# Minibinder design against PTS sugar transporter subunit IIA

The target was PTS sugar transporter subunit IIA from an uncultured Faecalibaculum species.

Target sequence: MTRILLAGHGSWAAGMKSGVEMVAGPQPAMEAVNFTGNTEQLAADLKAAAAHGQDLLVLCDLAGGYPFQCAALQFHDRPQTVVAGGVSAPMVLELVLQLEKTPAELMKLAEEAGHKAIRFMTF

Starting binder: DDDDEDVDEVIKKIKKKVKKFRKKLKSLKDLDEEELQKLLIKIHELLYELYDAEESFSDFNGSVQEIIQEIRETLTELWLMVFTPWMELINEPQ

This is the structural model for those sequences.
Amino acid sequence: MTRILLAGHGSWAAGMKSGVEMVAGPQPAMEAVNFTGNTEQLAADLKAAAAHGQDLLVLCDLAGGYPFQCAALQFHDRPQTVVAGGVSAPMVLELVLQLEKTPAELMKLAEEAGHKAIRFMTF
Amino acid sequence: DDDDEDVDEVIKKIKKKVKKFRKKLKSLKDLDEEELQKLLIKIHELLYELYDAEESFSDFNGSVQEIIQEIRETLTELWLMVFTPWMELINEPQ
């Protein structure tokens, strides 16, 4: 089973977790880590959230942002782990009922879902 | 005022290091996995210093905030430029 770790700037991760759970119900396999400017706390929170033997999918607000960098540097040697950025709510919603899949399989599904979910109207 | 001067010193320090990193980026293809990882860590540490400076100071004028944002965007771009070949080396069959 894959666990999801949301990590982002400000309250993005907590907000994403809250919004996803409002739509899909409680998600005990999904954790949120916020980066509010305290770099040491971020590193510690990521380490604590990844202290398990399960597969890990780290989902960040911004690819190359500080939380993304921290996760990539910390987890690059961790087996069955993917770190991704540019994550939207439809990407996360696609995954929460399919957590038996590997992180790599999940990211292929999330990438497709994210692209398909972009719709807009111009008035 | 002293907070503004301290932020300006951090900005100047980081701008000098950005110039040095841009020179190294011209020869990224020559670097091995360990050397690329060290560059990633160094750029990450510059972002650490910038966030630490912002946390320590209570007020910036709008000009200083714009400069800080531009530096963060530059450091993020540089980090991603190094990250790509680093990931390619980690994923190479051995």

All structures and effects on binding described here are a model's predictions, and none was measured.

## Helix 2 and the target's Thr39 and Tyr66

With the starting binder as the reference, the first variant changed Tyr48 to Glu, Tyr51 to Thr and Glu55 to Pro. On the target, Tyr48 had touched Thr39 and hydrogen-bonded to Glu40, Tyr51 had covered Phe35, Thr39 and Tyr66, and Glu55 had grazed Gly37 and Asn38. This variant was predicted to bind about the same, so the reference stayed. Thr51 lost target Tyr66, but Glu48 picked it up, and both Glu48 and binder Asp52 hydrogen-bonded to target Thr39. Gains and losses may have cancelled.

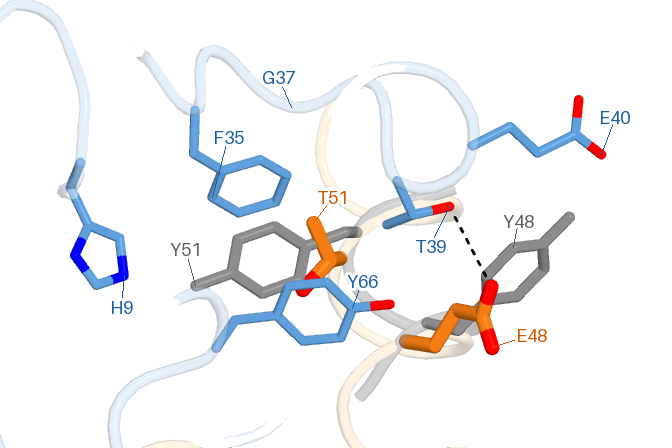
Tyr51 to Thr and Tyr48 to Glu near target Phe35, Thr39, Glu40 and Tyr66, with old side chains gray, new ones orange and target residues blue. Throughout, dashed lines are the polar contacts of just the one model drawn; the discussion ignores those that don't recur across predictions.

Next came Leu40 to Met, Leu47 to Arg and Leu80 to Phe. These leucines had rested on target Leu73, Tyr66 and the Ala63–Gly64 loop, respectively. For predicted binding, the combination was very detrimental. The model could not place the binder with confidence, perhaps because larger side chains, one of them charged, did not fit these close nonpolar contacts.

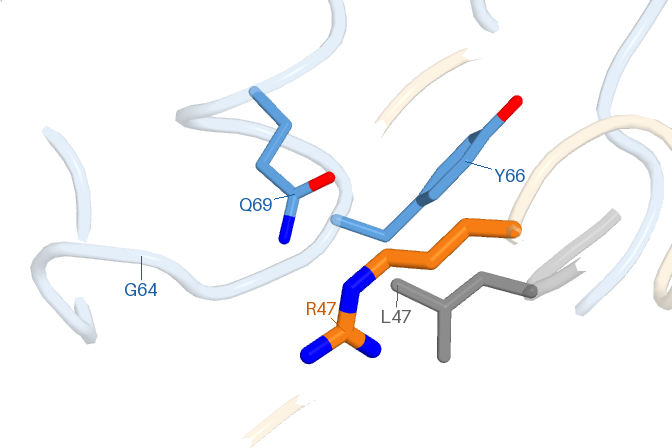
Leu47 to Arg beside target Gly64, Tyr66 and Gln69.

Another variant combined Leu40 to Val, Tyr51 to Phe and Phe83 to Tyr, at positions facing target Leu73, the patch around Phe35, and Phe68, respectively. With these introduced, the model predicted much looser binding. No reliable binding arrangement emerged, leaving it unclear why such conservative mutations cost so much.

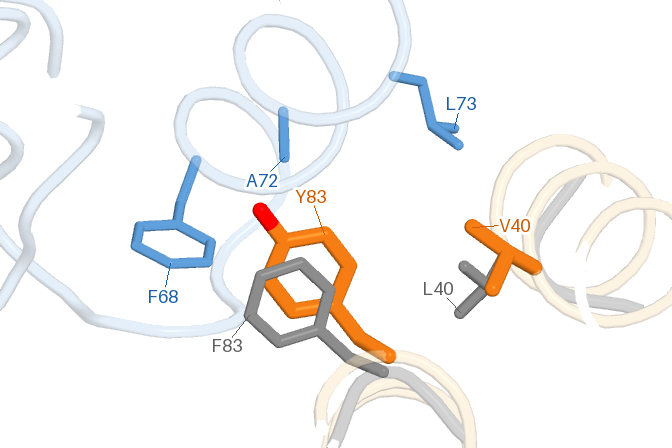
Phe83 to Tyr and Leu40 to Val, overlaid on the reference pose near target Phe68, Ala72 and Leu73.

Gln37 to Glu and Glu55 to Asp altered marginal contacts with target His76 and Gly37–Asn38, while Tyr51 to Val removed the ring over target Phe35, Thr39 and Tyr66. The variant was expected to bind far worse. Val51 lost target Tyr66, Asp55 made no lasting contact, and binder Tyr48 gave up its hydrogen bond to target Glu40. Thr51 had lost the same contact without a net penalty, so the missing ring alone was an unlikely explanation.

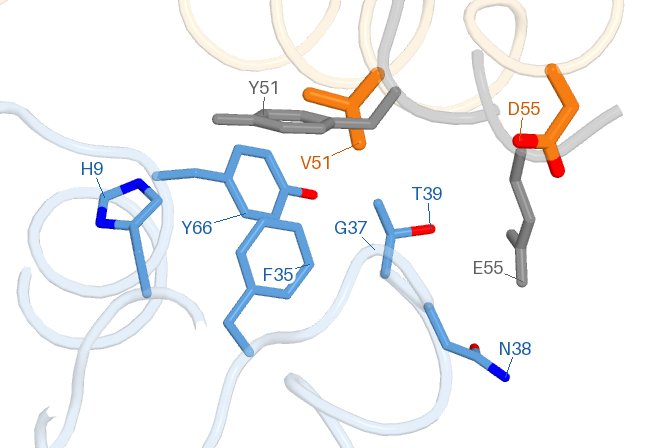
Tyr51 to Val and Glu55 to Asp near target Phe35, Gly37, Thr39 and Tyr66.

## The target helix from Tyr66 to Leu73

His44 to Val, Leu47 to Trp and Glu55 to Ser followed. His44 had hydrogen-bonded to target Tyr66 and Gln69 and touched Cys70 and Leu73; Leu47 had met target Tyr66, and Glu55 lay at the rim. The set was strongly detrimental to modelled binding. The binder's placement became uncertain. Valine cannot make histidine's side-chain hydrogen bonds, and tryptophan may have crowded the site.

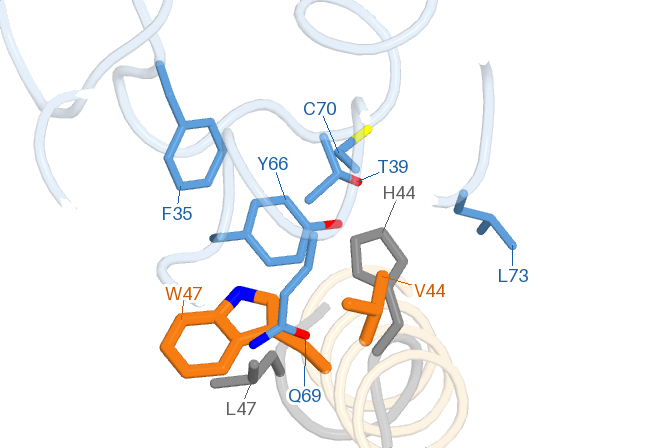
His44 to Val and Leu47 to Trp against target Tyr66, Gln69, Cys70 and Leu73.

The next mutations were Leu47 to Phe, Glu55 to Gln and Trp79 to Tyr. Leu47 had leaned on target Tyr66, Glu55 had skimmed the Gly37 loop, and Trp79 had spanned target Phe68, Gln69 and Ala72. Introducing them gave much looser predicted binding. Again no dependable complex formed. Bulk at position 47 was a recurring suspect, although the hydroxyl at 79 might also have suited its largely nonpolar surroundings poorly.

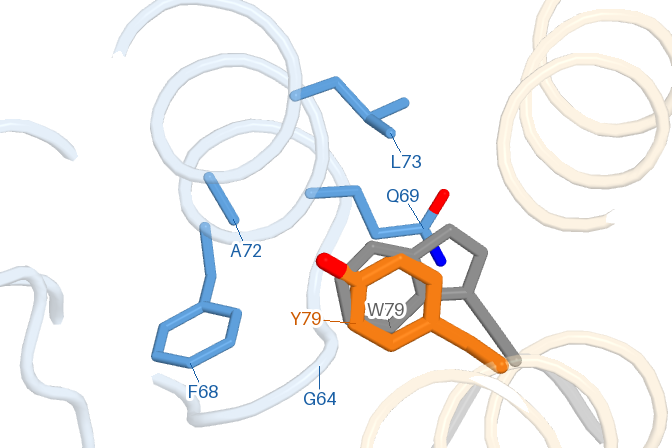
Trp79 to Tyr, overlaid on the reference pose beside target Phe68, Gln69 and Ala72.

His44 to Met was then combined with Leu47 to Trp and Trp79 to Tyr, replacing residues that together lined the target helix from Tyr66 to Leu73. This variant was predicted to bind far worse. The model settled on no trustworthy orientation. Every Leu47 replacement had been larger and had accompanied this result, suggesting limited room, though none was tested alone.

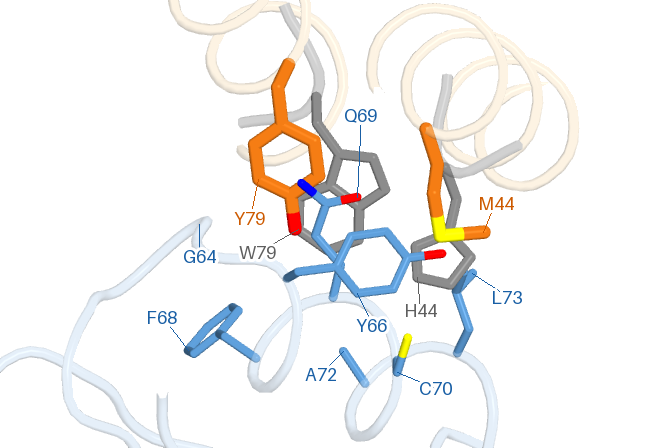
His44 to Met and Trp79 to Tyr near target Tyr66, Phe68, Gln69 and Leu73.

## Helix 3 and the target's Phe68 and His76

Leu40 to Ile, Phe83 to Gln and Ile90 to Tyr changed residues that had met target Leu73, Phe68 and, faintly, His76. For computed binding, they were highly detrimental. The docking was too uncertain to read contacts from, but trading an aromatic pairing for a polar amide was a plausible cost.

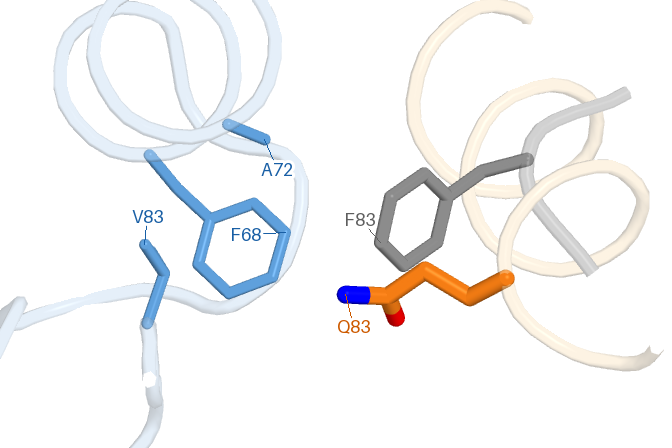
Phe83 to Gln, overlaid on the reference pose near target Phe68 and Ala72.

The following variant carried Ile41 to Leu, Phe83 to Tyr and Trp86 to Tyr. Ile41 had only brushed target Leu73, while Phe83 and Trp86 had lain against target Phe68 and His76. The prediction was looser binding. Leu41 gained a firmer contact with target Leu73, and Tyr83 kept Phe68 and added Ala72, but Tyr86 hardly reached His76. The smaller ring at 86 or the hydroxyl at 83 may have outweighed the gains.

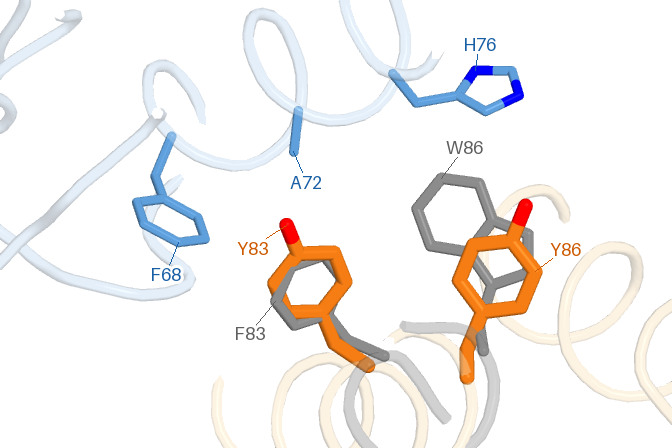
Phe83 to Tyr and Trp86 to Tyr beside target Phe68, Ala72 and His76.

Glu55 to Val and Ile90 to Thr altered light contacts with the target's Gly37 loop and His76, and Leu80 to Gln replaced the side chain covering target Ala63 and Gly64. The variant was expected to bind much worse. Gln80 hydrogen-bonded to the backbone of target Ala63, while Thr90 lost touch with the target. That bond probably did not repay the cost of taking an amide out of water and giving up leucine's packing.

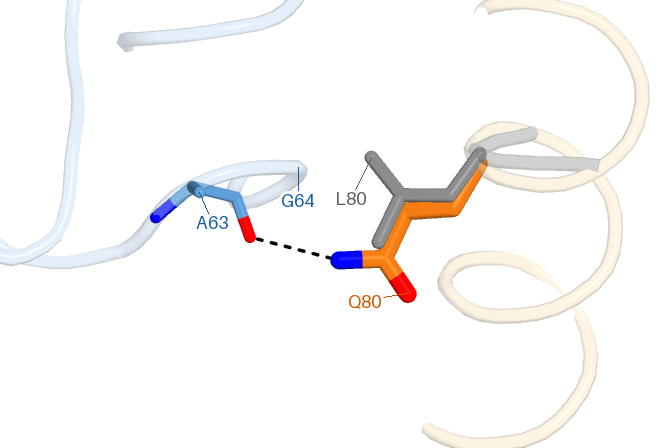
Leu80 to Gln over target Ala63 and Gly64.

## The target's Glu40, Leu73 and their neighbours

Gln37 to Met, Leu40 to Val and Tyr48 to Phe came next. Gln37 had grazed target His76, Leu40 had met target Leu73, and Tyr48 had bonded to target Glu40 beside Thr39. These mutations were detrimental to predicted binding. Val40 still reached target Leu73, but Phe48, lying on Thr39 and Tyr66, lacked a hydroxyl for Glu40. Binder Phe83 also shifted from target Phe68 to Ala72. Either loss could have contributed.

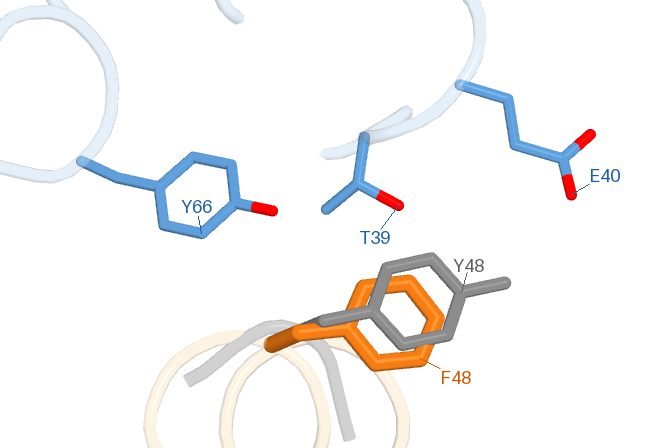
Tyr48 to Phe near target Thr39, Glu40 and Tyr66.

Leu40 to Ile, Tyr51 to Lys and Glu55 to Asn replaced residues facing target Leu73, the patch around Phe35, and the Gly37 loop. With them, the model predicted far looser binding. It offered no convincing placement. A charge on the largely aromatic patch may have been unfavorable, as may a beta-branched residue in the helix at 40.

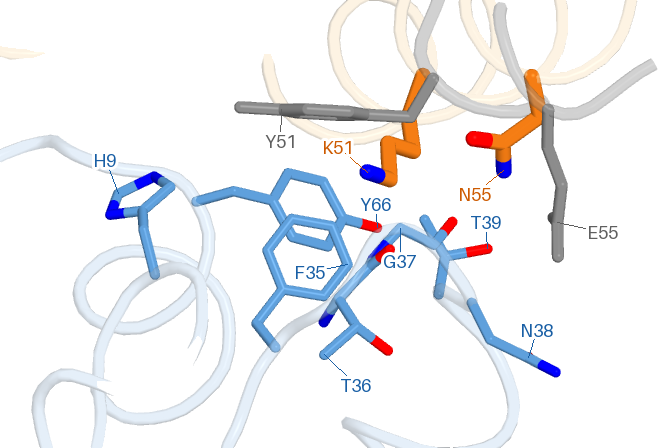
Tyr51 to Lys and Glu55 to Asn, overlaid on the reference pose near target Phe35, Gly37, Thr39 and Tyr66.

Another variant changed His44 to Asn, Tyr48 to Lys and Ile90 to Lys. His44 had bonded to target Tyr66 and Gln69, Tyr48 had bonded to target Glu40, and Ile90 had skimmed target His76. It was predicted to bind better and became the reference, carrying all three mutations forward. Asn44 kept the hydrogen bond to target Gln69 and the contact with Leu73. Lys48 lay along target Thr39 and Tyr66 and formed a salt bridge with Glu40, while Lys90 lay against target His76 and formed one with Asp77. Binder Asp52 also bonded to target Thr39. Lysine can pack with its carbon chain while pairing its tip with an acid, which likely helped, although no mutation was isolated.

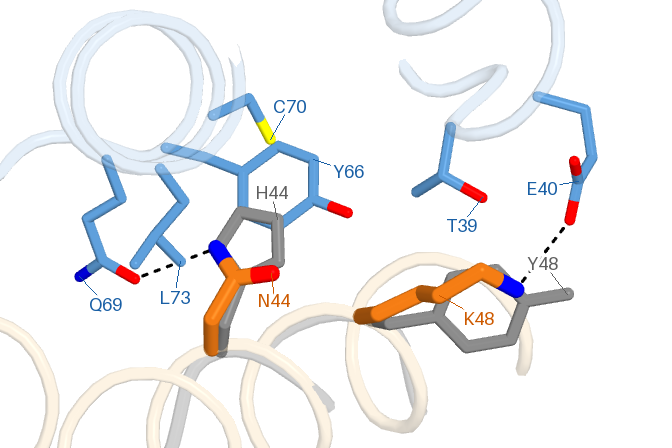
His44 to Asn and Tyr48 to Lys beside target Thr39, Glu40, Tyr66, Gln69 and Leu73.

## The target's aromatic residues and flanking loops

On this reference, Asp2 to Gln and Val64 to Gln were combined with Trp79 to Phe. Only Trp79 had held contacts, touching target Gly64, Phe68, Gln69 and Ala72 and hydrogen-bonding to Gln69. The set was beneficial for modelled binding, and all three mutations entered the new reference. Phe79 sat on target Phe68, Gln69 and Leu73. Binder Glu55 settled against target Gly37, and binder Lys90 gained a hydrogen bond to the backbone of target His76. The smaller ring may have let the helices seat better, though the glutamines, still away from the target, could have acted indirectly.

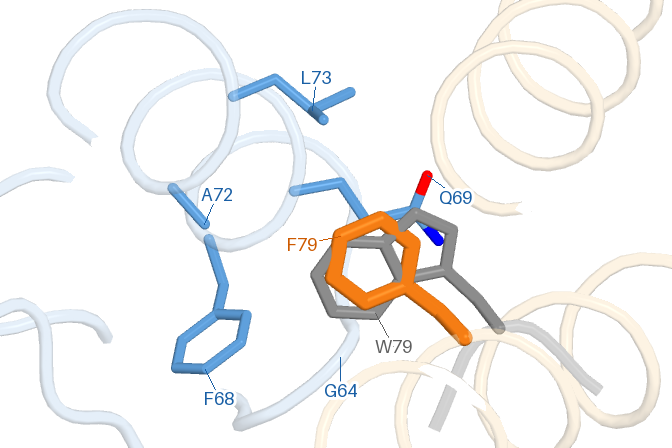
Trp79 to Phe among target Phe68, Gln69, Ala72 and Leu73.

Leu40 to Phe, Tyr51 to Phe and Phe83 to Tyr followed. By then Leu40 only grazed target Leu73, Tyr51 rested on target Phe35 and Tyr66, and Phe83 met target Phe68. Introducing them gave much looser predicted binding. Phe51 kept its partners, and Phe40 reached target Leu73 as binder Ile41 lost it. Tyr83 left target Phe68. Every variant containing Tyr83 had fared worse, so its hydroxyl was a suspect, even though it had once kept that contact.

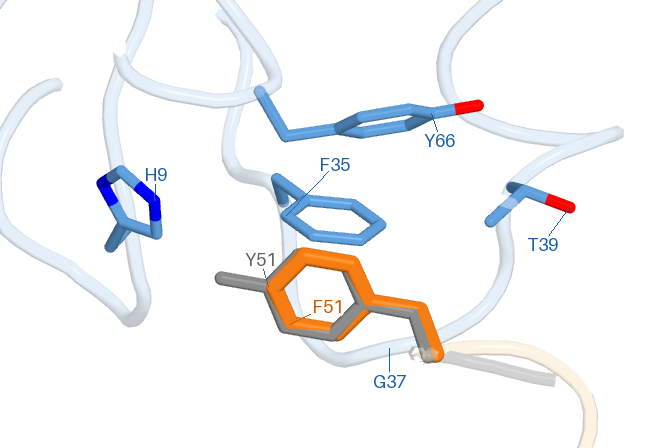
Tyr51 to Phe near target Phe35, Thr39 and Tyr66.

The next variant had Thr76 to Ile, Phe79 to Gly and Lys90 to Pro. Thr76 had touched target Gly64, Phe79 had covered target Phe68, Gln69 and Leu73, and Lys90 had engaged target His76 and Asp77. It was expected to bind far worse. Ile76 added target Gly65, but Gly79 scarcely met Gln69, and Pro90 touched Glu111 in place of the lysine's partners. Losing a central ring and a salt bridge probably dominated, and both glycine and proline tend to destabilize helices.

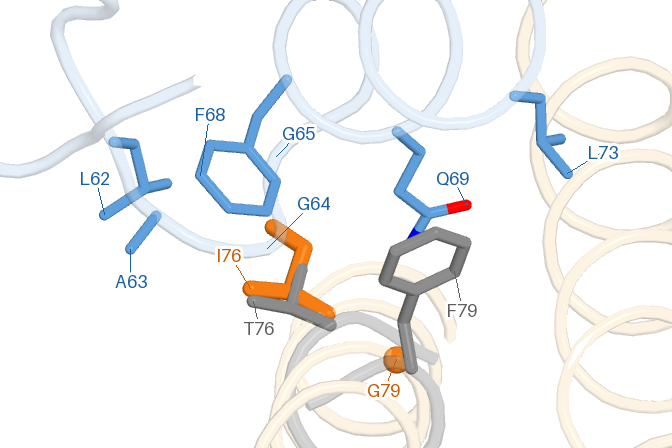
Thr76 to Ile and Phe79 to Gly near target Gly64, Gly65, Phe68 and Gln69.

Leu40 to Phe was also combined with Lys48 to Thr and Glu55 to Asp. Leu40 had brushed target Leu73, Lys48 had paired with target Glu40 across Thr39 and Tyr66, and Glu55 had rested on target Gly37. For predicted binding, this was detrimental. Phe40 packed against target Leu73 and Thr48 hydrogen-bonded to target Tyr66, but the salt bridge vanished and Asp55 barely reached the loop. The shorter side chains likely gave up more than was gained.

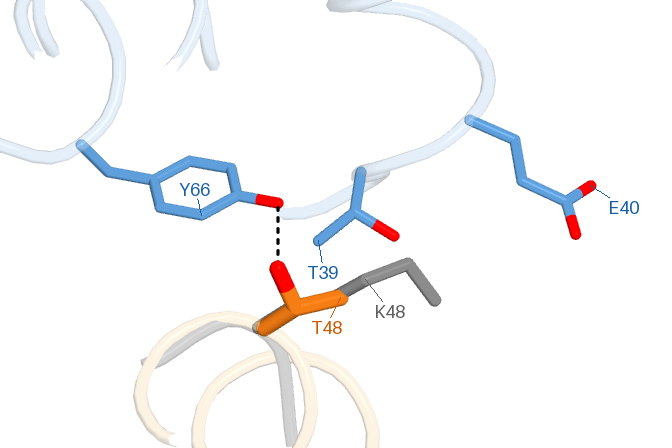
Lys48 to Thr beside target Thr39, Glu40 and Tyr66.

## What the target wants from a binder

The best design carried Asp2 to Gln, His44 to Asn, Tyr48 to Lys, Val64 to Gln, Trp79 to Phe and Ile90 to Lys. It was predicted to bind far better than the starting binder, with a confidently modelled interface.

Final binder: DQDDEDVDEVIKKIKKKVKKFRKKLKSLKDLDEEELQKLLIKINELLKELYDAEESFSDFNGSQQEIIQEIRETLTELFLMVFTPWMELKNEPQ

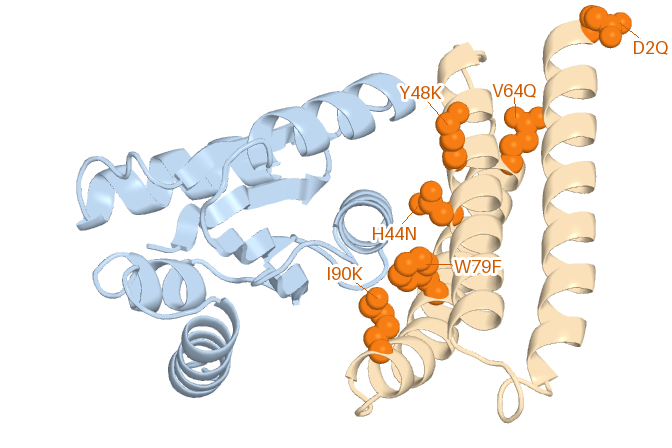
The final complex, with the target pale blue, the binder pale orange and side chains that differ from the start as orange spheres.

The predictions favored a closely fitted nonpolar center. Binder Leu47 met target Tyr66, Leu80 covered the target's Ala63–Gly64 loop, Phe79 and Phe83 shared target Phe68, and Ile41 and Phe79 reached target Leu73. Binder Tyr51 and Trp86 extended the packing to target Phe35 and His76.

Around that center, they favored polar side chains with matching partners: binder Asn44 for target Gln69, Asp52 for target Thr39, and long, positive residues at 48 and 90 for target Glu40 and Asp77. Positions 48, 51 and 55 had some latitude, since one joint replacement left predicted binding about the same.

Because mutations always came in groups, the cautions are inferences. The predictions argued against larger residues at 47, replacing Leu40 or Leu80, polar groups at 83, a smaller ring at 86, and removing the ring at 79 or either lysine's salt bridge.